# Designing a nanobody against a SecDF P1 head subdomain protein

The target was a Rhodobacterales protein containing a SecDF P1 head subdomain. The binding site lay mainly on its beta strands.

Target sequence: MTIRAALFTLLWSTTALANEAATVLFVSGPSRQLNFAQGDVLELHLSESGGQAEVFVRLGEPARDALADLTRLSVGQVIDIGFCDHIFTSPVVHASIDSGTFVITGTTVQRAEALRALWHGRTGCDELAPEIFELEAR

Starting nanobody: QVKLEESGGGLVQAGGSLRLSCAASGRTSSIFMMGWFRQTPGKERELVAAIFDFDDFIHYADSVKGRFTISRDNAKSTVYLQMNSLKPEDTAVYYCAALEYDSDDWYWGPGTQVTVSS

Backbone model:
Amino acid sequence: MTIRAALFTLLWSTTALANEAATVLFVSGPSRQLNFAQGDVLELHLSESGGQAEVFVRLGEPARDALADLTRLSVGQVIDIGFCDHIFTSPVVHASIDSGTFVITGTTVQRAEALRALWHGRTGCDELAPEIFELEAR
Amino acid sequence: QVKLEESGGGLVQAGGSLRLSCAASGRTSSIFMMGWFRQTPGKERELVAAIFDFDDFIHYADSVKGRFTISRDNAKSTVYLQMNSLKPEDTAVYYCAALEYDSDDWYWGPGTQVTVSS
């Protein structure tokens, strides 16, 4: 009649927590990293042309404020944006991103589609073909 | 369901200015983003500027920052691109584009030619 019996009846809750914890996108500044879960990303859209992609992202409120703080402290410095431990792009921050909306440029269609599938919960980082991270956007 | 109509392209000398307009009609309430792309012959289309529906967030390509300004008149469902200090490298067909919420389907205008002579 212990906590161990309660754990088996909470499989539902465990699954929901695991989905919320999964990192979809990270932003890394000089001294800290932000990890955004599926629920932190409200919109994610692709534009595709000739093997290149733009990824349009909108964050929800705790992530939005966190990104604003990180970018404000990082003005004039490089940040890294990526997923599954791989960097999409490393822009210099020219101003804080206060809206929670940004565009990832200079990536491949394959990586952008993998990110969208990850965001939808259709794949995991261990399921992605590693060669998608070796392609170059032109 | 969404129709985009562009205007304002043409021929201009380097250092000059043009203002592009894009009017959206139809089911405009579903639009998440409107923006401008450009394409030179033999090159891939590139994003120039984008404006988002909910927050007036604006994105510019690095090559046009400080020279181009995107703006929106929500009452008219119209987006503008003010292009100043034009360079020959800005010569391209400029396309207005719109993206709906929860969709990967883009709407495109027919394109307008901008030609910058040296």
């Amino acid at each position: 009649m212990t906590i161990r019996a309660a754990l088996f009846t909470l499989l539902w809750s465990t699954t929901a927590l695991a989905n919320e914890a999964a990192t979809v996108l990270f932003v890394s500044g000089p001294s800290r990293q932000l990890n955004f879960a599926q629920g932190d990303v409200l919109e994610l859209h692709l534009s595709e042309s000739g093997g290149q992609a733009e990824v349009f992202v909108r964050l929800g409120e705790p992530a939005r404020d966190a990104l604003a703080d990180l970018t404000r402290l990082s003005v004039g410095q490089v940040i890294d944006i990526g997923f599954c431990d791989h960097i999409f792009t490393s822009p210099v921050v020219h101003a804080s991103i206060d809206s929670g909306t940004f565009v990832i440029t200079g990536t491949t269609v394959q990586r952008a589609e993998a990110l969208r599938a990850l965001w939808h919960g259709r794949t995991g980082c261990d399921e992605l073909a590693p060669e998608i991270f070796e392609l170059e956007a032109r | 369901q969404v129709k985009l109509e562009e205007s304002g392209g043409g021929l201009v000398q380097a250092g000059g200015s043009l203002r592009l307009s894009c009017a959206a009609s139809g089911r405009t309430s579903s639009i998440f983003m409107m923006g401008w792309f450009r394409q030179t012959p033999g090159k891939e289309r590139e994003l120039v500027a984008a404006i988002f529906d909910f927050d007036d967030f604006i994105h510019y390509a690095d090559s046009v920052k400080g020279r181009f300004t995107i703006s929106r008149d929500n009452a008219k469902s119209t987006v503008y691109l003010q292009m100043n200090s034009l360079k020959p490298e800005d010569t391209a067909v400029y396309y207005c584009a719109a993206l709906e919420y929860d969709s990967d389907d883009w709407y495109w205008g027919p394109g307008t030619q901008v030609t910058v002579s040296s």

Residues are numbered sequentially along each chain, not by an antibody scheme. The binder's CDR3 began alongside the target strand carrying E43 and H45, while CDR2 covered target F56, T101 and V103. Every structure and outcome here was computed, with nothing measured in a lab. Each round mutated the best design so far, the incumbent, which changed only when beaten.

Round 1. S103L replaced a CDR3 serine whose backbone hydrogen-bonded to target H45. Predicted recognition of the target was poorer than in the incumbent. No reliable pose emerged to explain why.

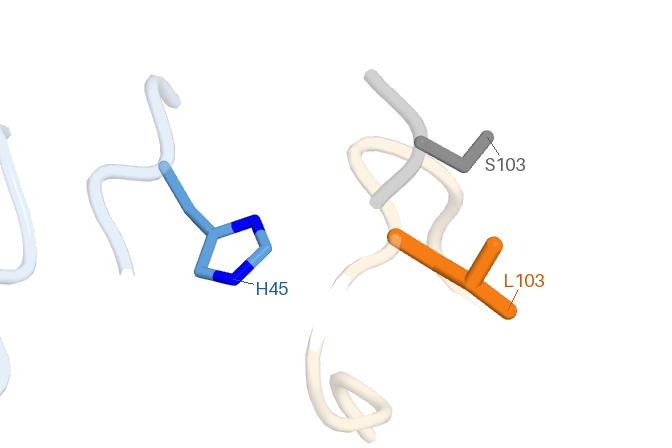
S103L beside target H45, with the old side chain gray, the new one orange and target residues blue. The close-ups each come from a single predicted structure, whose polar contacts are dashed; the text follows the consensus of the predictions, so the two can differ.

Round 2. F52E put an acid in CDR2, where phenylalanine had rested against target F56, T101 and V103. Put simply, the binder was expected to stick less tightly. Its placement was uncertain, but a charge probably suited this largely nonpolar patch badly.

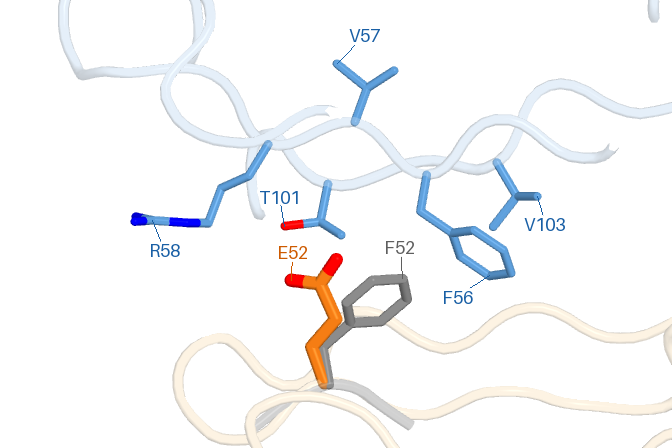
F52E overlaid on the earlier pose, near target F56, T101 and V103.

Round 3. F52V/D102Q shrank that same phenylalanine and neutralized a CDR3 aspartate close to target E43. The pair was predicted to favor complex formation strongly and became the incumbent. Q102 hydrogen-bonded to target E43 and the L42 backbone. V52 still met target T101, while binder A50, F57 and H59 gained contact with target F56. Relief of charge repulsion and CDR2 repacking may both have helped.

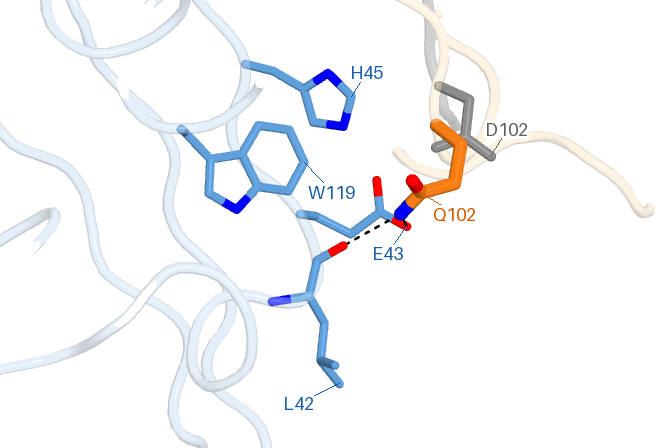
D102Q with target L42, E43, H45 and W119.

Round 4. F57T/D104Q removed a CDR2 ring spanning target F56, T101, F102 and V103, plus a CDR3 salt bridge to target R116. Modelled association was heavily disfavored relative to the incumbent. There was no dependable pose, and either loss could have been responsible.

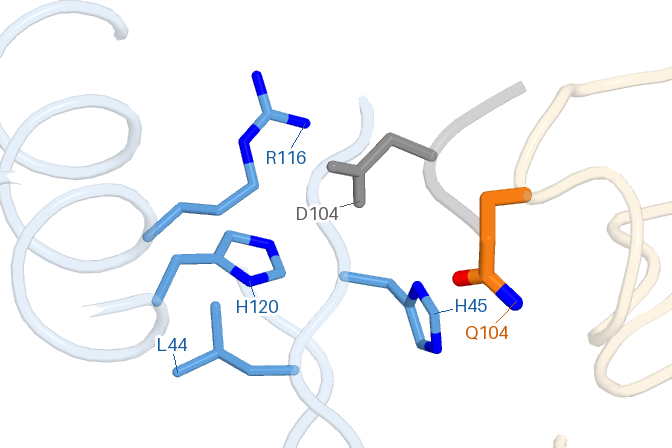
D104Q overlaid on the earlier pose, near target H45, R116 and H120.

Round 5. F57S/L99Q replaced the same ring and a CDR3 leucine lying against target H45. The predicted interface was far worse than the incumbent's, with no clear geometry. Two poor results without F57 suggested that its broad nonpolar contact mattered, though neither isolated it.

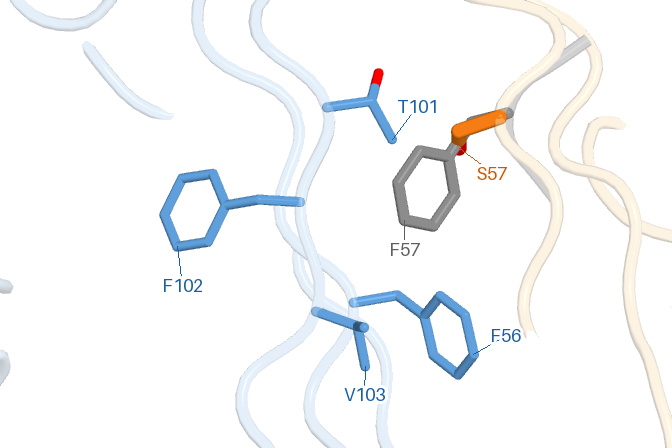
F57S overlaid on the earlier pose, near target F56, T101, F102 and V103.

Round 6. A50P/D55S changed a CDR2 alanine touching target F56 and an aspartate hydrogen-bonded to target S99 and T101. The computed grip loosened sharply. P50 still reached target F56, but binder F57 and H59 no longer did, and S55 had no lasting partner. Lost hydrogen bonds or proline's backbone constraint could explain it.

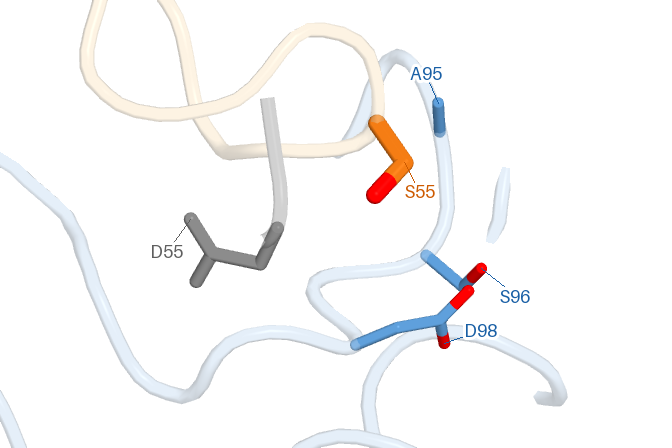
D55S with target A95, S96 and D98, the old binder overlaid on the new pose.

Round 7. E100I made a CDR3 residue that only grazed target H45 hydrophobic. Predicted recognition was poorer than in the incumbent. I100 remained peripheral, and binder framework E44 lost its hydrogen bond to the target G51 backbone. The local contacts offered no explanation.

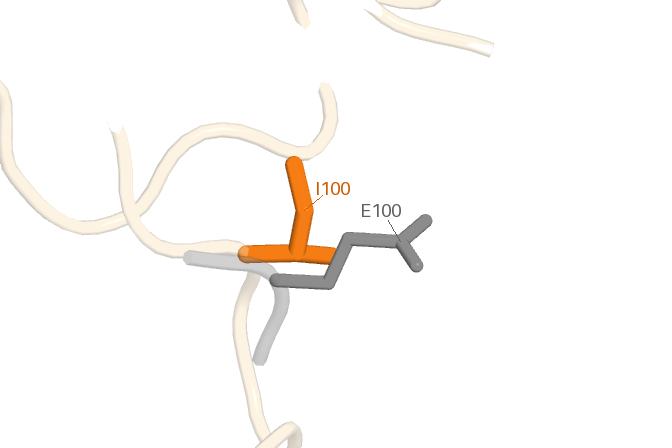
E100I, with no target residue close enough to draw.

Round 8. L99Y/E100D enlarged the CDR3 leucine on target H45 and shortened its peripheral neighbor. This binder was expected to stick much less tightly. It could not be placed reliably, so crowding by tyrosine remained a guess.

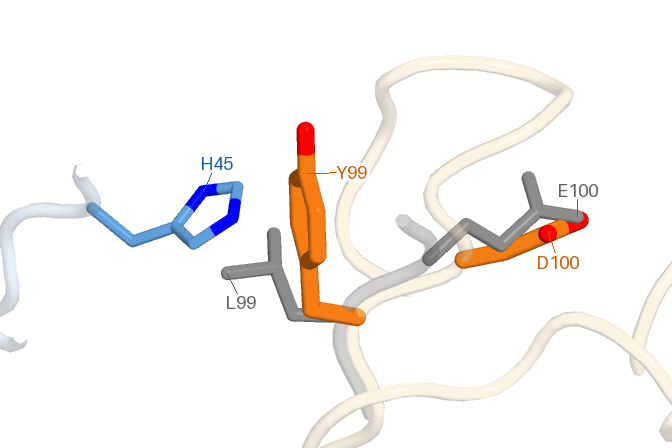
L99Y/E100D overlaid on the earlier pose, near target H45.

Round 9. M33I/Y101N altered a CDR1 contact with target F56 and a CDR3 contact with target E43. The pair was predicted to disfavor complex formation. I33 kept its contact, but N101 hardly reached E43, and binder F57 and H59 came off target F56. Thinner packing at either spot may have been the cost.

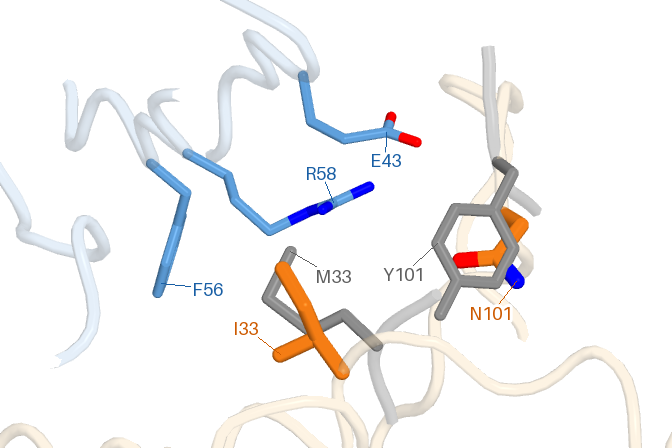
M33I/Y101N with target E43, F56 and R58.

Round 10. F54R replaced a CDR2 ring that just brushed target R58. Modelled association was about on par with the incumbent, which stayed. The two positive charges sat close, and binder D55 lost its hydrogen bond to target S99. The ring had apparently contributed little.

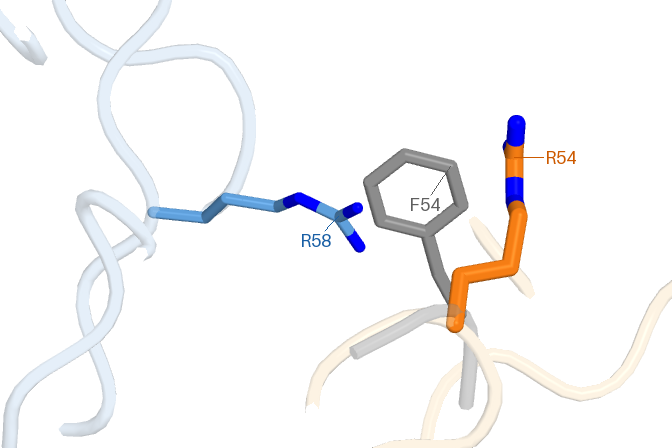
F54R beside target R58.

Round 11. Y101R swapped the CDR3 tyrosine lying against target E43 for a positive side chain. The predicted interface was worse than the incumbent's. R101 formed a salt bridge with E43, but binder Q102 lost its hydrogen bonds to target L42 and E43. The new charge pair seemingly did not repay the network it displaced.

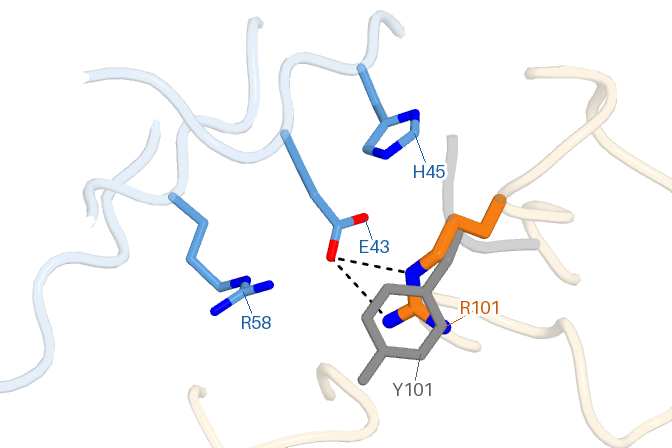
Y101R with target E43, H45 and R58.

Round 12. V52F/Q102G restored the CDR2 ring beside target T101 and removed the glutamine side chain bonded to target L42 and E43. The computed grip loosened greatly. G102 kept only a backbone hydrogen bond to E43. F52 regained target F56 as binder A50 and F57 lost it, so both halves of round 3's rearrangement appeared largely undone.

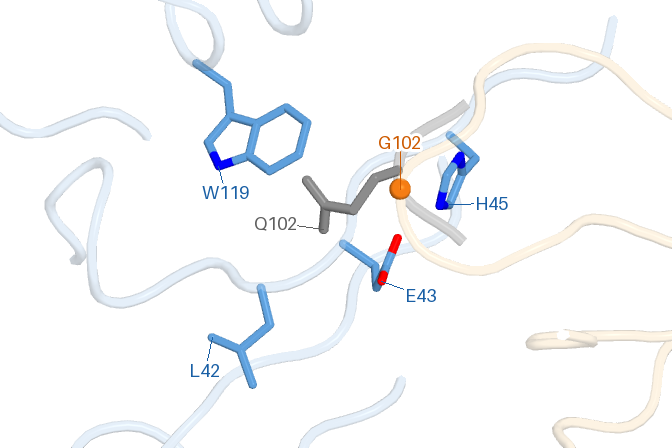
Q102G with target L42, E43, H45 and W119.

Round 13. D55L/Y101R replaced the CDR2 aspartate bonded to target S99 and T101, along with the tyrosine on target E43. The pair was predicted to disfavor complex formation strongly, and no trustworthy pose resulted. The drop exceeded that of Y101R alone, suggesting that leucine was a poor substitute for D55's polar contacts.

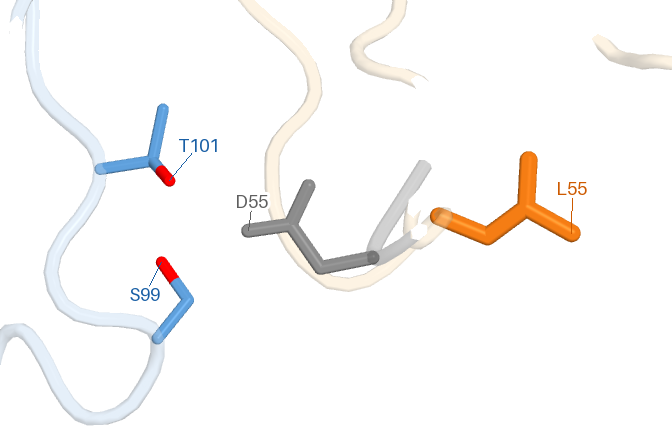
D55L with target S99 and T101.

Round 14. F54G/E100I changed two marginal contacts, in CDR2 near target R58 and in CDR3 near target H45. Modelled association was favored over the incumbent, and both mutations were kept. G54 made no lasting contact and I100 stayed peripheral, but the backbone of binder D53 gained a hydrogen bond to R58. Since E100I alone had hurt, glycine probably drove the gain, perhaps by letting the loop adjust.

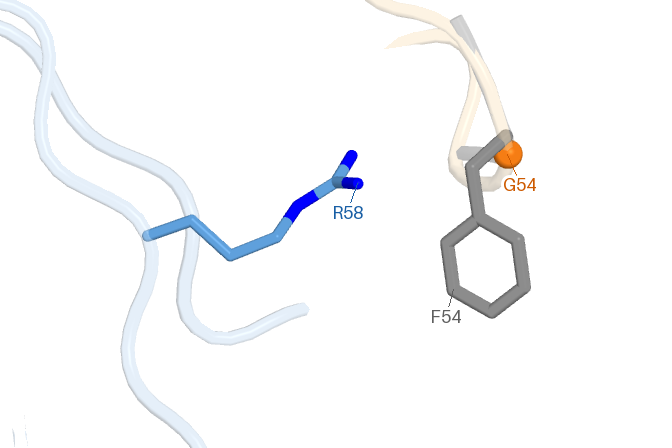
F54G beside target R58.

Round 15. I100L/S103F changed two CDR3 residues at target H45, one grazing it and one bonded through its backbone. Predicted recognition was poorer than in the incumbent. The binder adopted a different pose, with L100 skimming target V103 and F103 among target residues including I79, I81, I97 and F102. That hydrophobic patch may have drawn the ring away from the original strand.

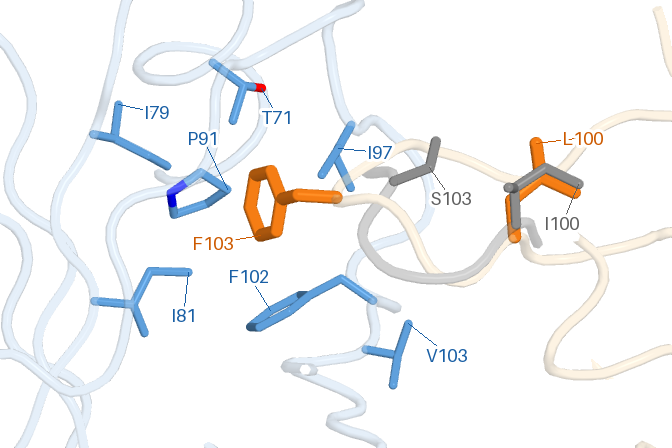
I100L/S103F with target I79, I81, I97, F102 and V103, the old binder overlaid on the new pose.

Round 16. H59I/D104Y replaced a CDR2 histidine against target F56 and V103 and the CDR3 aspartate against target R116. The binder was expected to stick far less tightly. Without a credible pose, the effects of losing histidine's ring and trading a small acid for a bulky aromatic remained unclear.

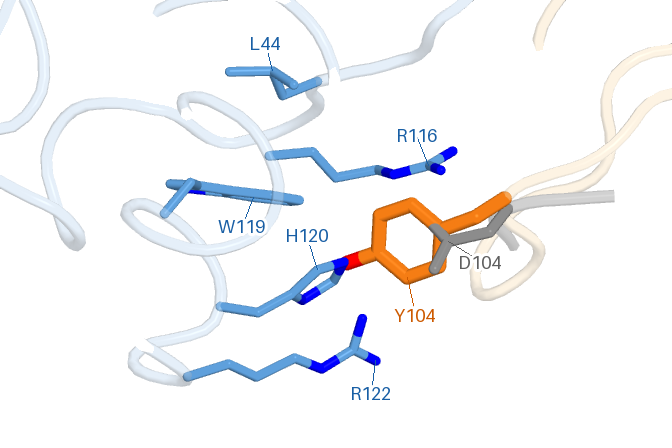
D104Y overlaid on the earlier pose, near target R116, W119, H120 and R122.

Round 17. L99T put a smaller, polar residue where CDR3 leucine had touched target H45. It was predicted to favor complex formation and joined the incumbent. T99 kept the H45 contact, and binder D104 now reached target H120. A compact side chain may have let the loop settle, which the longer glutamine and tyrosine, tried only in pairs, might not have allowed.

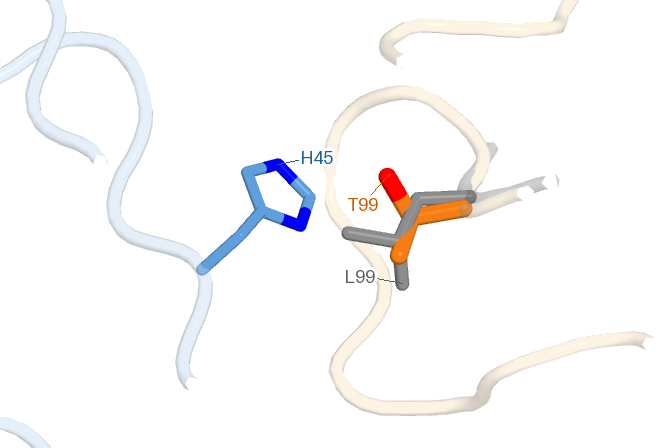
L99T beside target H45.

Round 18. F32D/Y101R put charges in place of a CDR1 ring on target E43, H45 and R58 and the CDR3 ring on E43. The computed grip loosened markedly. D32 bonded to target H45 and R58 but sat near the like-charged E43, which R101 merely touched. Binder D53 and D55 lost their bonds to R58, and V52 left target T101. Repulsion and competition for R58 plausibly added to the cost of Y101R.

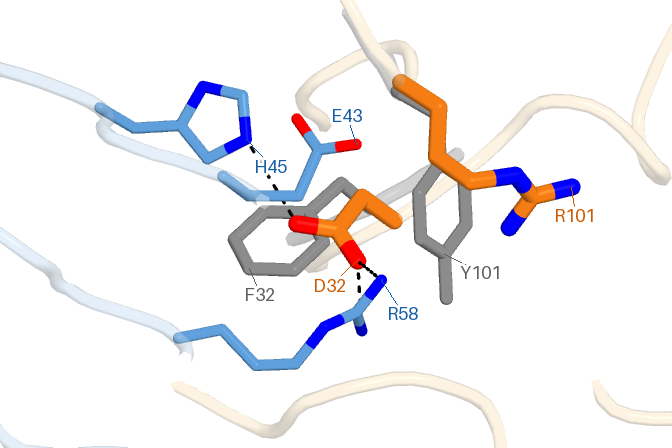
F32D/Y101R with target E43, H45 and R58.

The best design came from round 17 and carried F52V/F54G/L99T/E100I/D102Q. Its interface was confidently modelled, and its predicted binding was far better than the starting nanobody's.

Final sequence: QVKLEESGGGLVQAGGSLRLSCAASGRTSSIFMMGWFRQTPGKERELVAAIVDGDDFIHYADSVKGRFTISRDNAKSTVYLQMNSLKPEDTAVYYCAATIYQSDDWYWGPGTQVTVSS

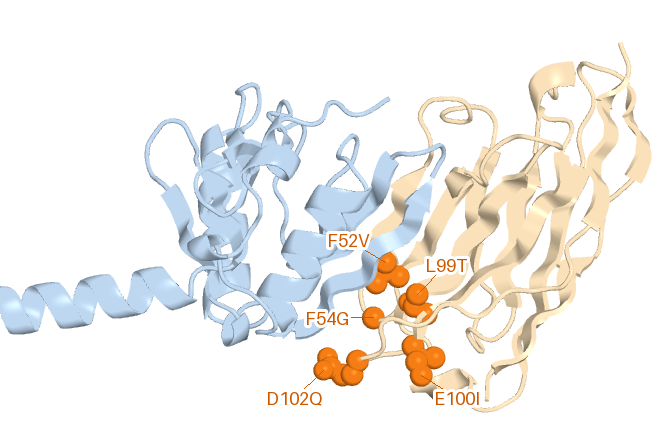
The final complex, with the target pale blue, the binder pale orange and side chains changed from the start as orange spheres.

Along the target strand from L42 to S47, the predictions favored a hydrogen-bonded CDR3: neutral glutamine at binder position 102, serine at 103 and the unchanged W106, supported by compact threonine at 99 and aspartate at 104 near target H120. Aromatic binder residues at 32 and 101 were preferred beside target E43. Around target F56 and V103, the favored arrangement combined binder M33, A50, F57 and H59 with a small nonpolar residue at 52. Glycine at 54 and aspartate at 55 accompanied CDR2's bonds to target R58, S99 and T101.

Many of these preferences rested on paired mutations. With that caution, the predictions argued against acids at binder positions 32, 52 and 102, bulky hydrophobes at 103, removing the ring at 57, and new salt bridges that came at the expense of existing hydrogen bonds.